Mutations at the interface of a minibinder and a YCII-related domain-containing protein

The target, a YCII-related domain-containing protein or one domain of it: MTQSFFLIQYVQTGSNALREEKRGEHIAYRKGLGEALALAGPLLDDEGRPVGSVIILAAGSKADADRLATGDPFVEAGLLALESIKPMRIAAMVPPRP

The starting binder, of 65 residues: SDSPFFAKRESMSEEELVKYIRETLKLYKKHINAPNAPLMKLWLIILKMMAMEKFGVDVKLDFSN

Folding the sequences together gives this model.
Amino acid sequence: MTQSFFLIQYVQTGSNALREEKRGEHIAYRKGLGEALALAGPLLDDEGRPVGSVIILAAGSKADADRLATGDPFVEAGLLALESIKPMRIAAMVPPRP
Amino acid sequence: SDSPFFAKRESMSEEELVKYIRETLKLYKKHINAPNAPLMKLWLIILKMMAMEKFGVDVKLDFSN
């Protein structure tokens, strides 16, 4: 019944060529997550280059969040490696406007 | 919840919150390409969780368009 947020961090472990090869599968994976995918984006170094990724999942358990996070084709292909899964609460957020 | 960032939405009745969620979903779809669209999705998911916790109501969020 209760959904929680989970912060998932990945480190990039594969090449940009592999990323391009698996791009379509990754996009389809993220679309299929629907409501479970609350937020996602690359982590960047100081020069703006991707060095990893972070997502926030809405899930009923850490085990479900793990299953969803590791089901990404980027993980299967060795482009992203799971670094951490942490439950979290969102304590502050300004209501967004278009 | 006692957060000042959510107090207004937490003070809403079930009817008010469901209406706000549905209107906000329409705005999200209308502005799907806006730079802040990902934040609108997160906000909608937070509101859906609030409606379930406070009122036991599952507001369907169909993000497709």

The site combines the target's strand residues Phe5 and Ala38, a loop bearing Glu35, and a largely nonpolar, proline-rich tail from Ile90 to Pro98. The binder's third helix lies across these, its first helix meets the tail, and its closing loop reaches target Glu35.

All structures and outcomes here are computed rather than measured, with each mutation's effect inferred from a predicted interface. Every design mutates the incumbent, the best binder sequence up to that point.

1. Ile45 to Tyr and Met49 to Trp alter the third helix, where Ile45 rests against target Phe5, Glu35 and Ala38, and Met49 against target Gln3, Ser4 and Phe5. The predicted effect on binding is strongly detrimental. No reliable bound arrangement emerges, perhaps because two bulky rings cannot fit together around target Phe5. The starting design remains the incumbent.

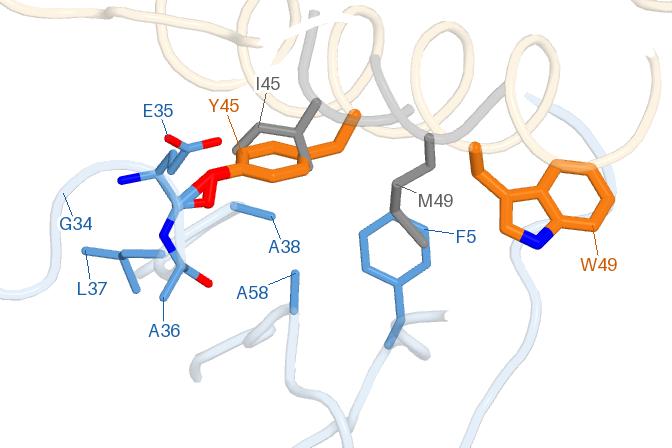
Ile45 to Tyr and Met49 to Trp, with old side chains gray, new ones orange, and target residues, including Phe5, Glu35 and Ala38, blue. Throughout, dashed lines are the polar contacts of just the one model drawn; a bond that most other predictions lack is treated as absent in the text.

2. Ser3 to Asp and Phe5 to His lie near the binder's amino terminus. Ser3 hydrogen-bonds to the backbone of target Ala91, while binder Phe5, in the first helix, covers target Ala92, Met93 and Val94. The variant is predicted to be the stronger binder and becomes the incumbent. Asp3 touches target Ala92, His5 meets target Val94 and Pro95, and binder Phe6 gains target Ala92 and Met93. The smaller ring may let its neighbor settle onto the tail, though either mutation could be responsible.

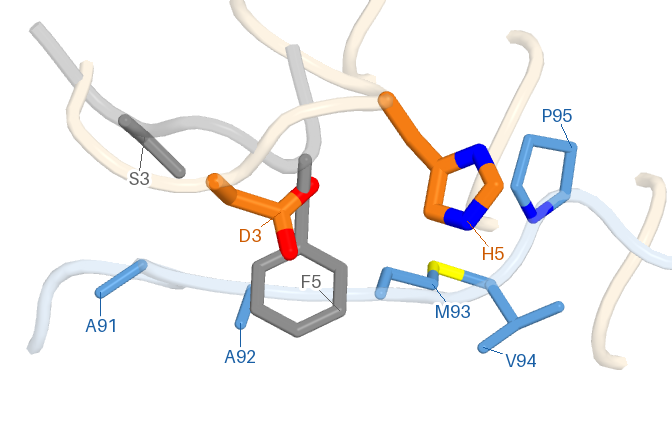
Phe5 to His and Ser3 to Asp beside target Ala91 through Pro95.

3. Pro38 to Leu accompanies Leu61 to His. Pro38, in the third helix, grazes target Ala38 and Leu39; Leu61, in the closing loop, leans on target Glu35 and hydrogen-bonds to it through its own backbone. Modelled binding strength seems far lower than the incumbent's. Leu38 adds only glancing contact, His61 scarcely reaches target Glu35, and binder Ile45 loses that residue too. A loosened hold on the glutamate is a plausible cause.

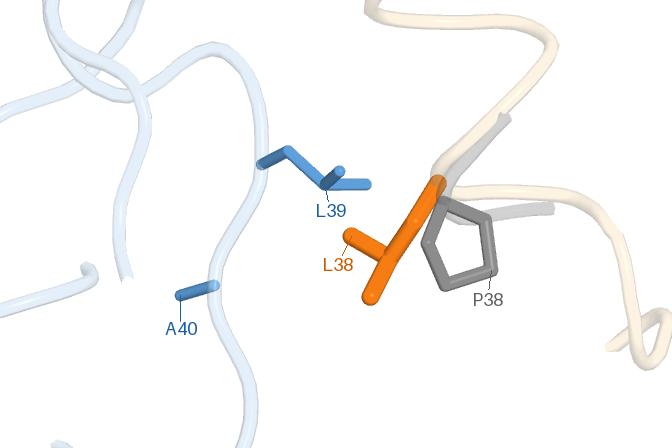
Pro38 to Leu near target Leu39 and Ala40.

4. Leu39 to Ala and Lys48 to Phe both fall in the third helix. Binder Leu39 contacts target Met93 and Pro96, and Lys48 forms a salt bridge with target Glu35. The computed effect on binding is severely detrimental, and the binder cannot be placed with confidence. Lost nonpolar surface, the missing charge pair, or both could account for this.

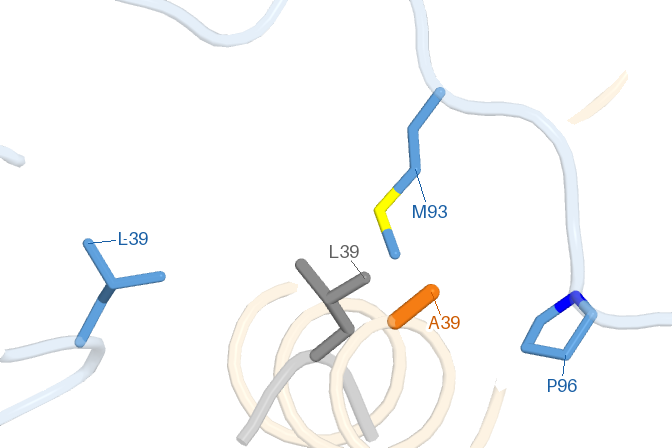
Binder Leu39 to Ala with target Leu39, Met93 and Pro96.

5. Asp3 to Ser restores a starting residue against target Ala92, while His31 to Tyr changes a loop residue touching target Pro98. The variant is expected to be a weaker binder than the incumbent. Both replacements keep those partners, and binder Asn36 gains target Pro96, but binder His5 leaves target Val94. Aspartate may help position the first helix, although the tyrosine could equally be at fault.

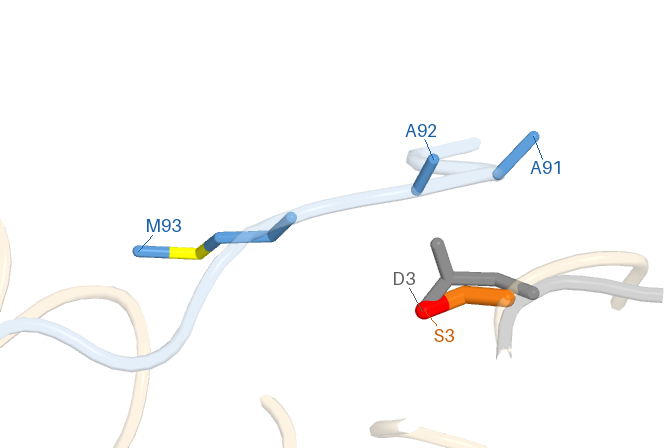
Asp3 to Ser beside target Ala91, Ala92 and Met93.

6. Ser1 to Pro and Asp3 to Leu change the opening loop, where Ser1 brushes target Ala91 and Asp3 meets target Ala92. Predicted binding strength falls far below the incumbent's. Leu3 keeps its partner, while Pro1 has no lasting contact. Binder Phe63 gains target Gly34, but binder Phe6 loses target Ile90, suggesting that a less polar terminus unsettles the first helix.

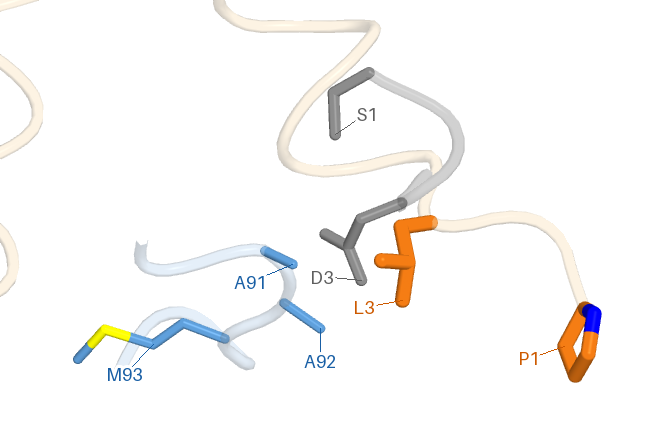
Asp3 to Leu and Ser1 to Pro with target Ala91, Ala92 and Met93.

7. Ser11 to Lys alters a first-helix position with no persistent target contact, and Leu39 to Phe enlarges the side chain against target Met93 and Pro96. The predicted effect on binding is about neutral, so the incumbent stays. Phe39 keeps both partners and adds target Leu39, while binder Phe63 reaches target Gly34. The position appears to tolerate a larger nonpolar group, with no evident benefit.

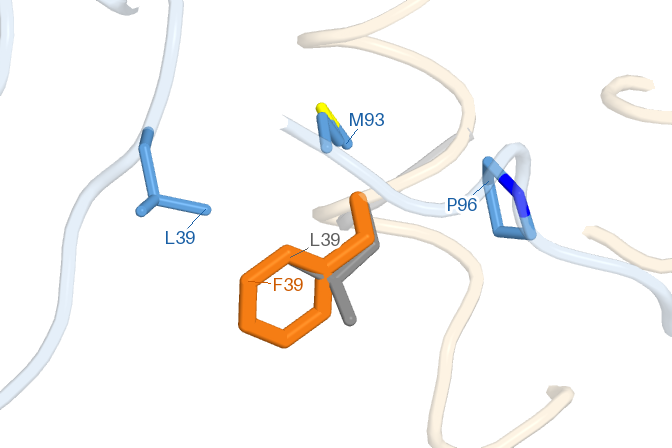
Binder Leu39 to Phe among target Leu39, Met93 and Pro96.

8. His31 to Phe replaces a ring beside target Pro98, and Lys48 to Pro replaces the salt-bridge partner of target Glu35. The variant is predicted to be much the weaker binder, and no dependable complex emerges. Proline removes the charge and lacks the amide hydrogen that a helix uses, making it the likelier cause, though neither mutation is tested alone.

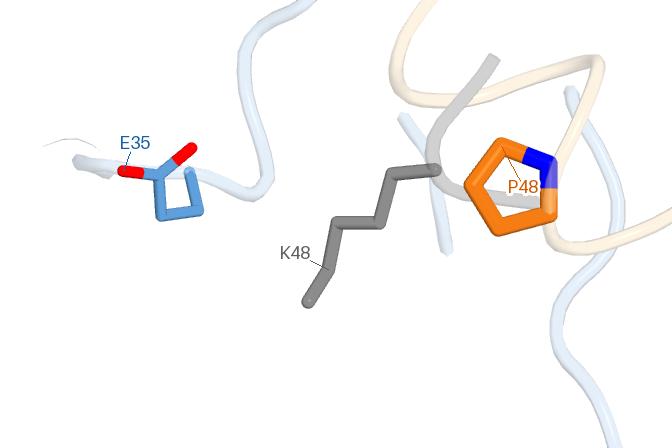
Lys48 to Pro opposite target Glu35.

9. Ala34 to Ser, in a loop, and Phe55 to His, in the third helix, replace residues with no regular target contact. Computed binding strength seems higher than the incumbent's, and both mutations are carried forward. Ser34 just brushes target Pro98, His55 stays clear of the interface, and binder Phe63 gains target Gly34. That last contact also appears in designs 6 and 7, so the contacts do not readily explain the gain.

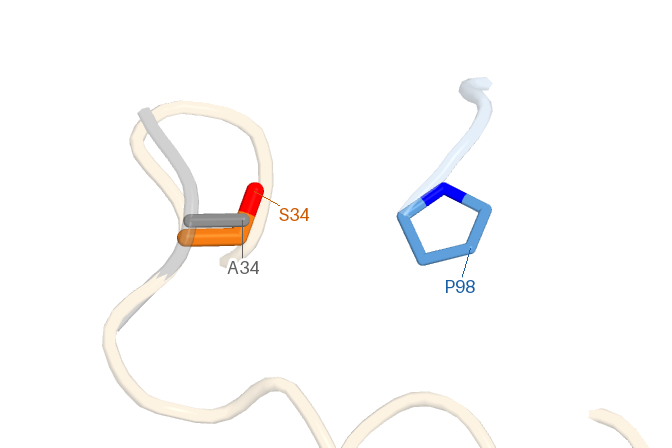
Ala34 to Ser near target Pro98.

10. Phe6 to Arg is paired with Leu27 to Met. Phe6 spans target Ile90 through Met93, and Leu27, in the second helix, touches target Pro98. The modelled effect on binding is strongly detrimental. Met27 retains its partner, but Arg6 disengages, and a new hydrogen bond from binder Asp3 to the backbone of target Met93 does not compensate. A flexible, charged chain probably suits this nonpolar patch poorly.

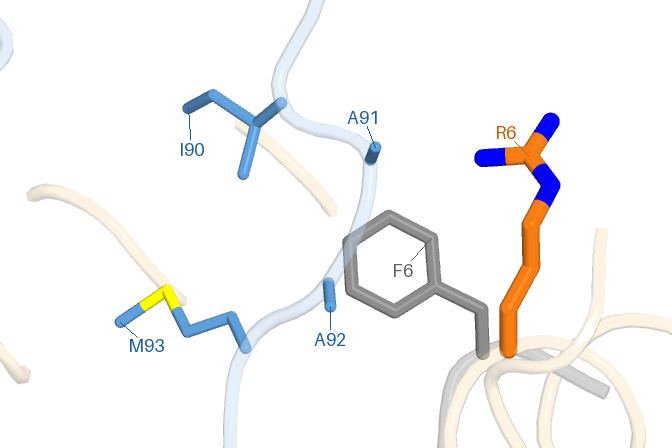
Phe6 to Arg beside target Ile90 through Met93.

11. Phe6 to Tyr adds a hydroxyl to the ring over target Ile90 through Met93, while Trp43 to Lys replaces the third helix's indole against target Met93, Pro95 and Pro96. The variant is expected to bind far more weakly than the incumbent, and its placement is uncertain. Aromatic faces stack well on prolines, so losing the indole is a likely cause; the tyrosine's share is unknown.

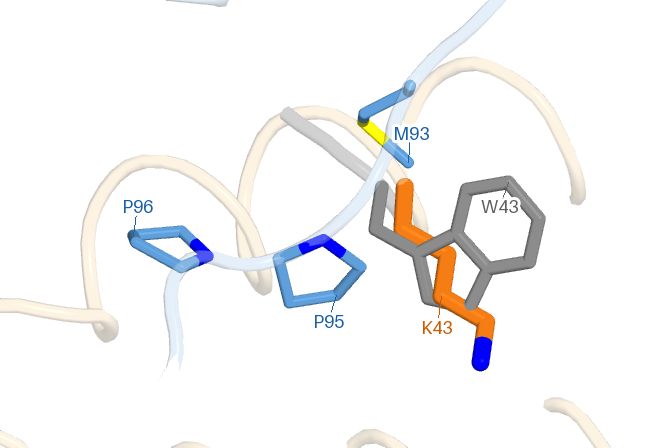
Trp43 to Lys with target Met93, Pro95 and Pro96.

12. Leu27 to Phe enlarges a side chain against target Pro98, and Lys60 to Leu changes a loop residue that skims target Glu35. Predicted binding strength is lower than the incumbent's. Both contacts persist, binder Ser34 closes on target Pro98, and binder Asn36 and Met40 press against target Arg97. These additions do not explain the decline; removing a positive charge near the glutamate might.

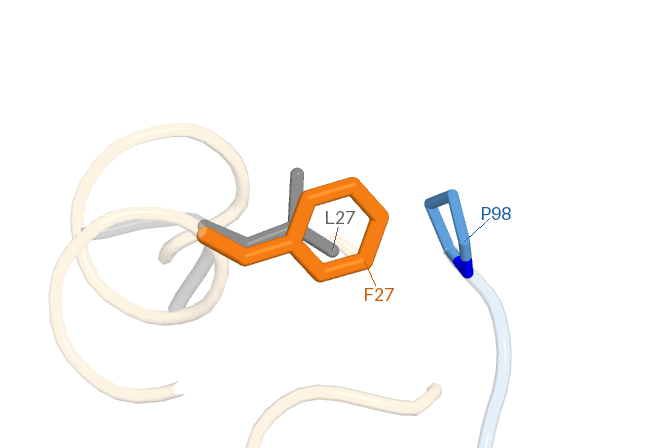
Leu27 to Phe beside target Pro98.

13. Arg9 to Val comes with Trp43 to Asn. Arg9, in the first helix, lightly touches target Pro95, while Trp43 covers target Met93, Pro95 and Pro96. The computed effect on binding is severely detrimental. Neither replacement holds target Pro95, and binder His5, Leu39 and Leu42 lose target Val94, Met93 and Phe5, respectively, although binder Asp3 gains a hydrogen bond to the backbone of target Met93. Together with design 11, this suggests that the indole supports the surrounding interface.

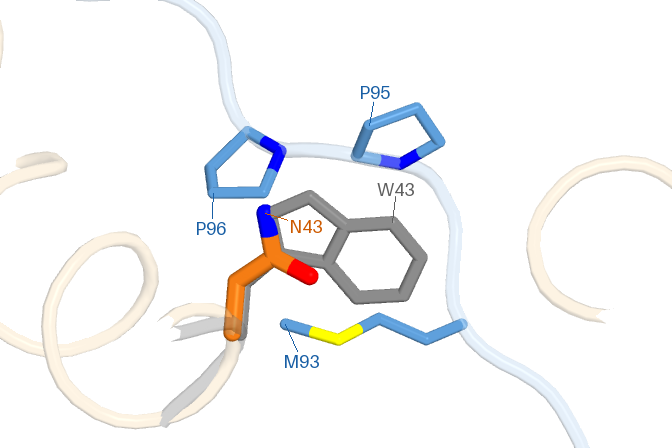
Trp43 to Asn with target Met93, Pro95 and Pro96.

14. Ile32 to Pro changes a loop residue without a stable target partner, and Ile45 to Val shortens the side chain against target Phe5, Glu35 and Ala38. The variant is predicted to be the stronger binder and becomes the incumbent. Val45 keeps target Phe5 and Ala38, and binder Ser34 settles against target Pro98, though binder Leu42 loses target Phe5. Proline may stiffen the loop, or valine may fit a tight space better; the two effects cannot be separated.

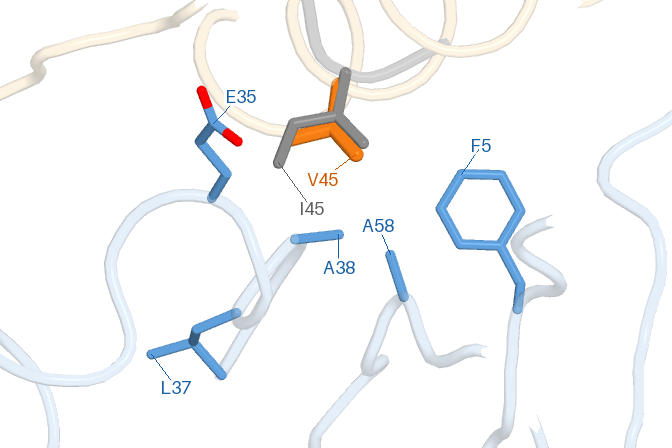
Ile45 to Val among target Phe5, Glu35, Leu37, Ala38 and Ala58.

15. Met40 to Arg and Met49 to Asn alter the third helix, where Met40 touches target Pro96 and Pro98, and Met49 target Gln3 through Phe5. Modelled binding strength seems lower than the incumbent's. Arg40 keeps target Pro96 and hydrogen-bonds to the backbone of target Arg97 and Pro98, but Asn49 retains only target Phe5. Binder His31 and Ser34 lose target Pro98, and binder His5 loses target Val94. The new bonds apparently do not repay the lost packing.

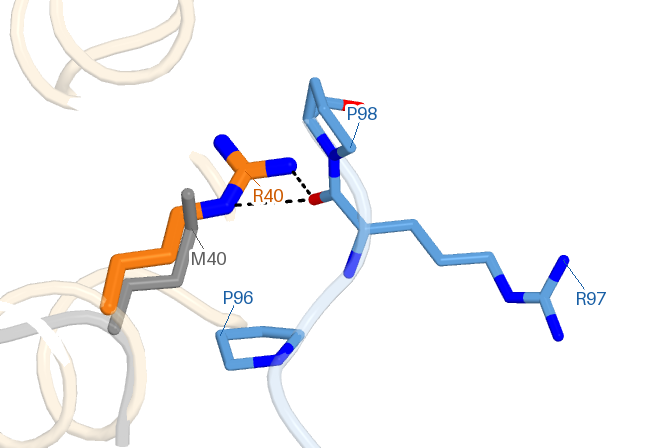
Met40 to Arg beside target Pro96, Arg97 and Pro98.

16. Ser1 to Glu and Tyr20 to Lys place charges at the rim, where Ser1 grazes target Ala91 and Tyr20, in the second helix, grazes target Pro95. The predicted effect on binding is detrimental. Glu1 only just reaches target Arg89, Lys20 makes no sustained contact, and binder His5 loses target Val94. The tyrosine may help brace the binder against the tail, but these small changes leave the cause uncertain.

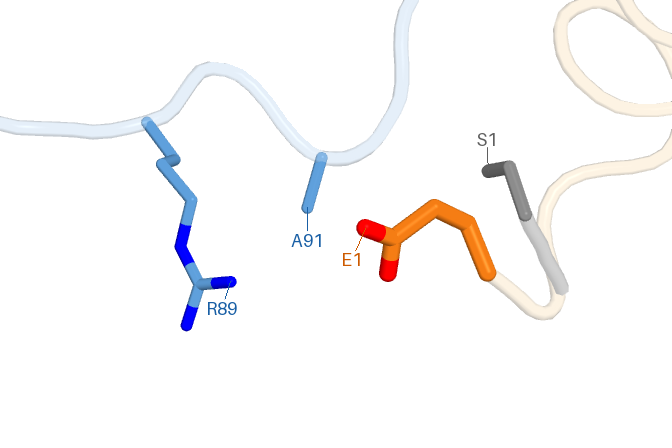
Ser1 to Glu near target Arg89 and Ala91.

The best overall is design 14, predicted to bind far better than the start, with a confidently modelled interface. It carries Ser3 to Asp, Phe5 to His, Ile32 to Pro, Ala34 to Ser, Ile45 to Val and Phe55 to His.

Its sequence: SDDPHFAKRESMSEEELVKYIRETLKLYKKHPNSPNAPLMKLWLVILKMMAMEKHGVDVKLDFSN

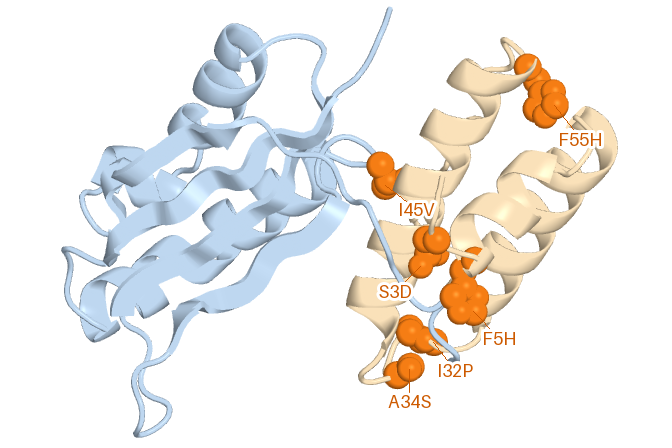
The final complex, with the target pale blue, the binder pale orange, and side chains that differ from the start as orange spheres.

The predictions favor a binder that covers the target's tail with nonpolar side chains: aromatic Phe6 and Trp43, supported by Leu39, Met40 and Leu42, with Leu27, His31 and Ser34 around target Pro98. Over target Phe5 they favor moderately sized nonpolar groups, as in binder Val45, Ile46 and Met49. The polar anchors are binder Lys48 and the Leu61 backbone at target Glu35, with the unmutated binder Asn36 and Lys41 bonding to target backbone. At the rim, binder Asp3 and His5 are favored as a pair.

Because every design changes two residues, advice on single positions remains an inference. The predictions disfavor charged or small polar replacements for Phe6 and Trp43, bulky rings together at 45 and 49, polar groups together at 40 and 49, a nonpolar amino terminus, and changes that loosen the hold on target Glu35.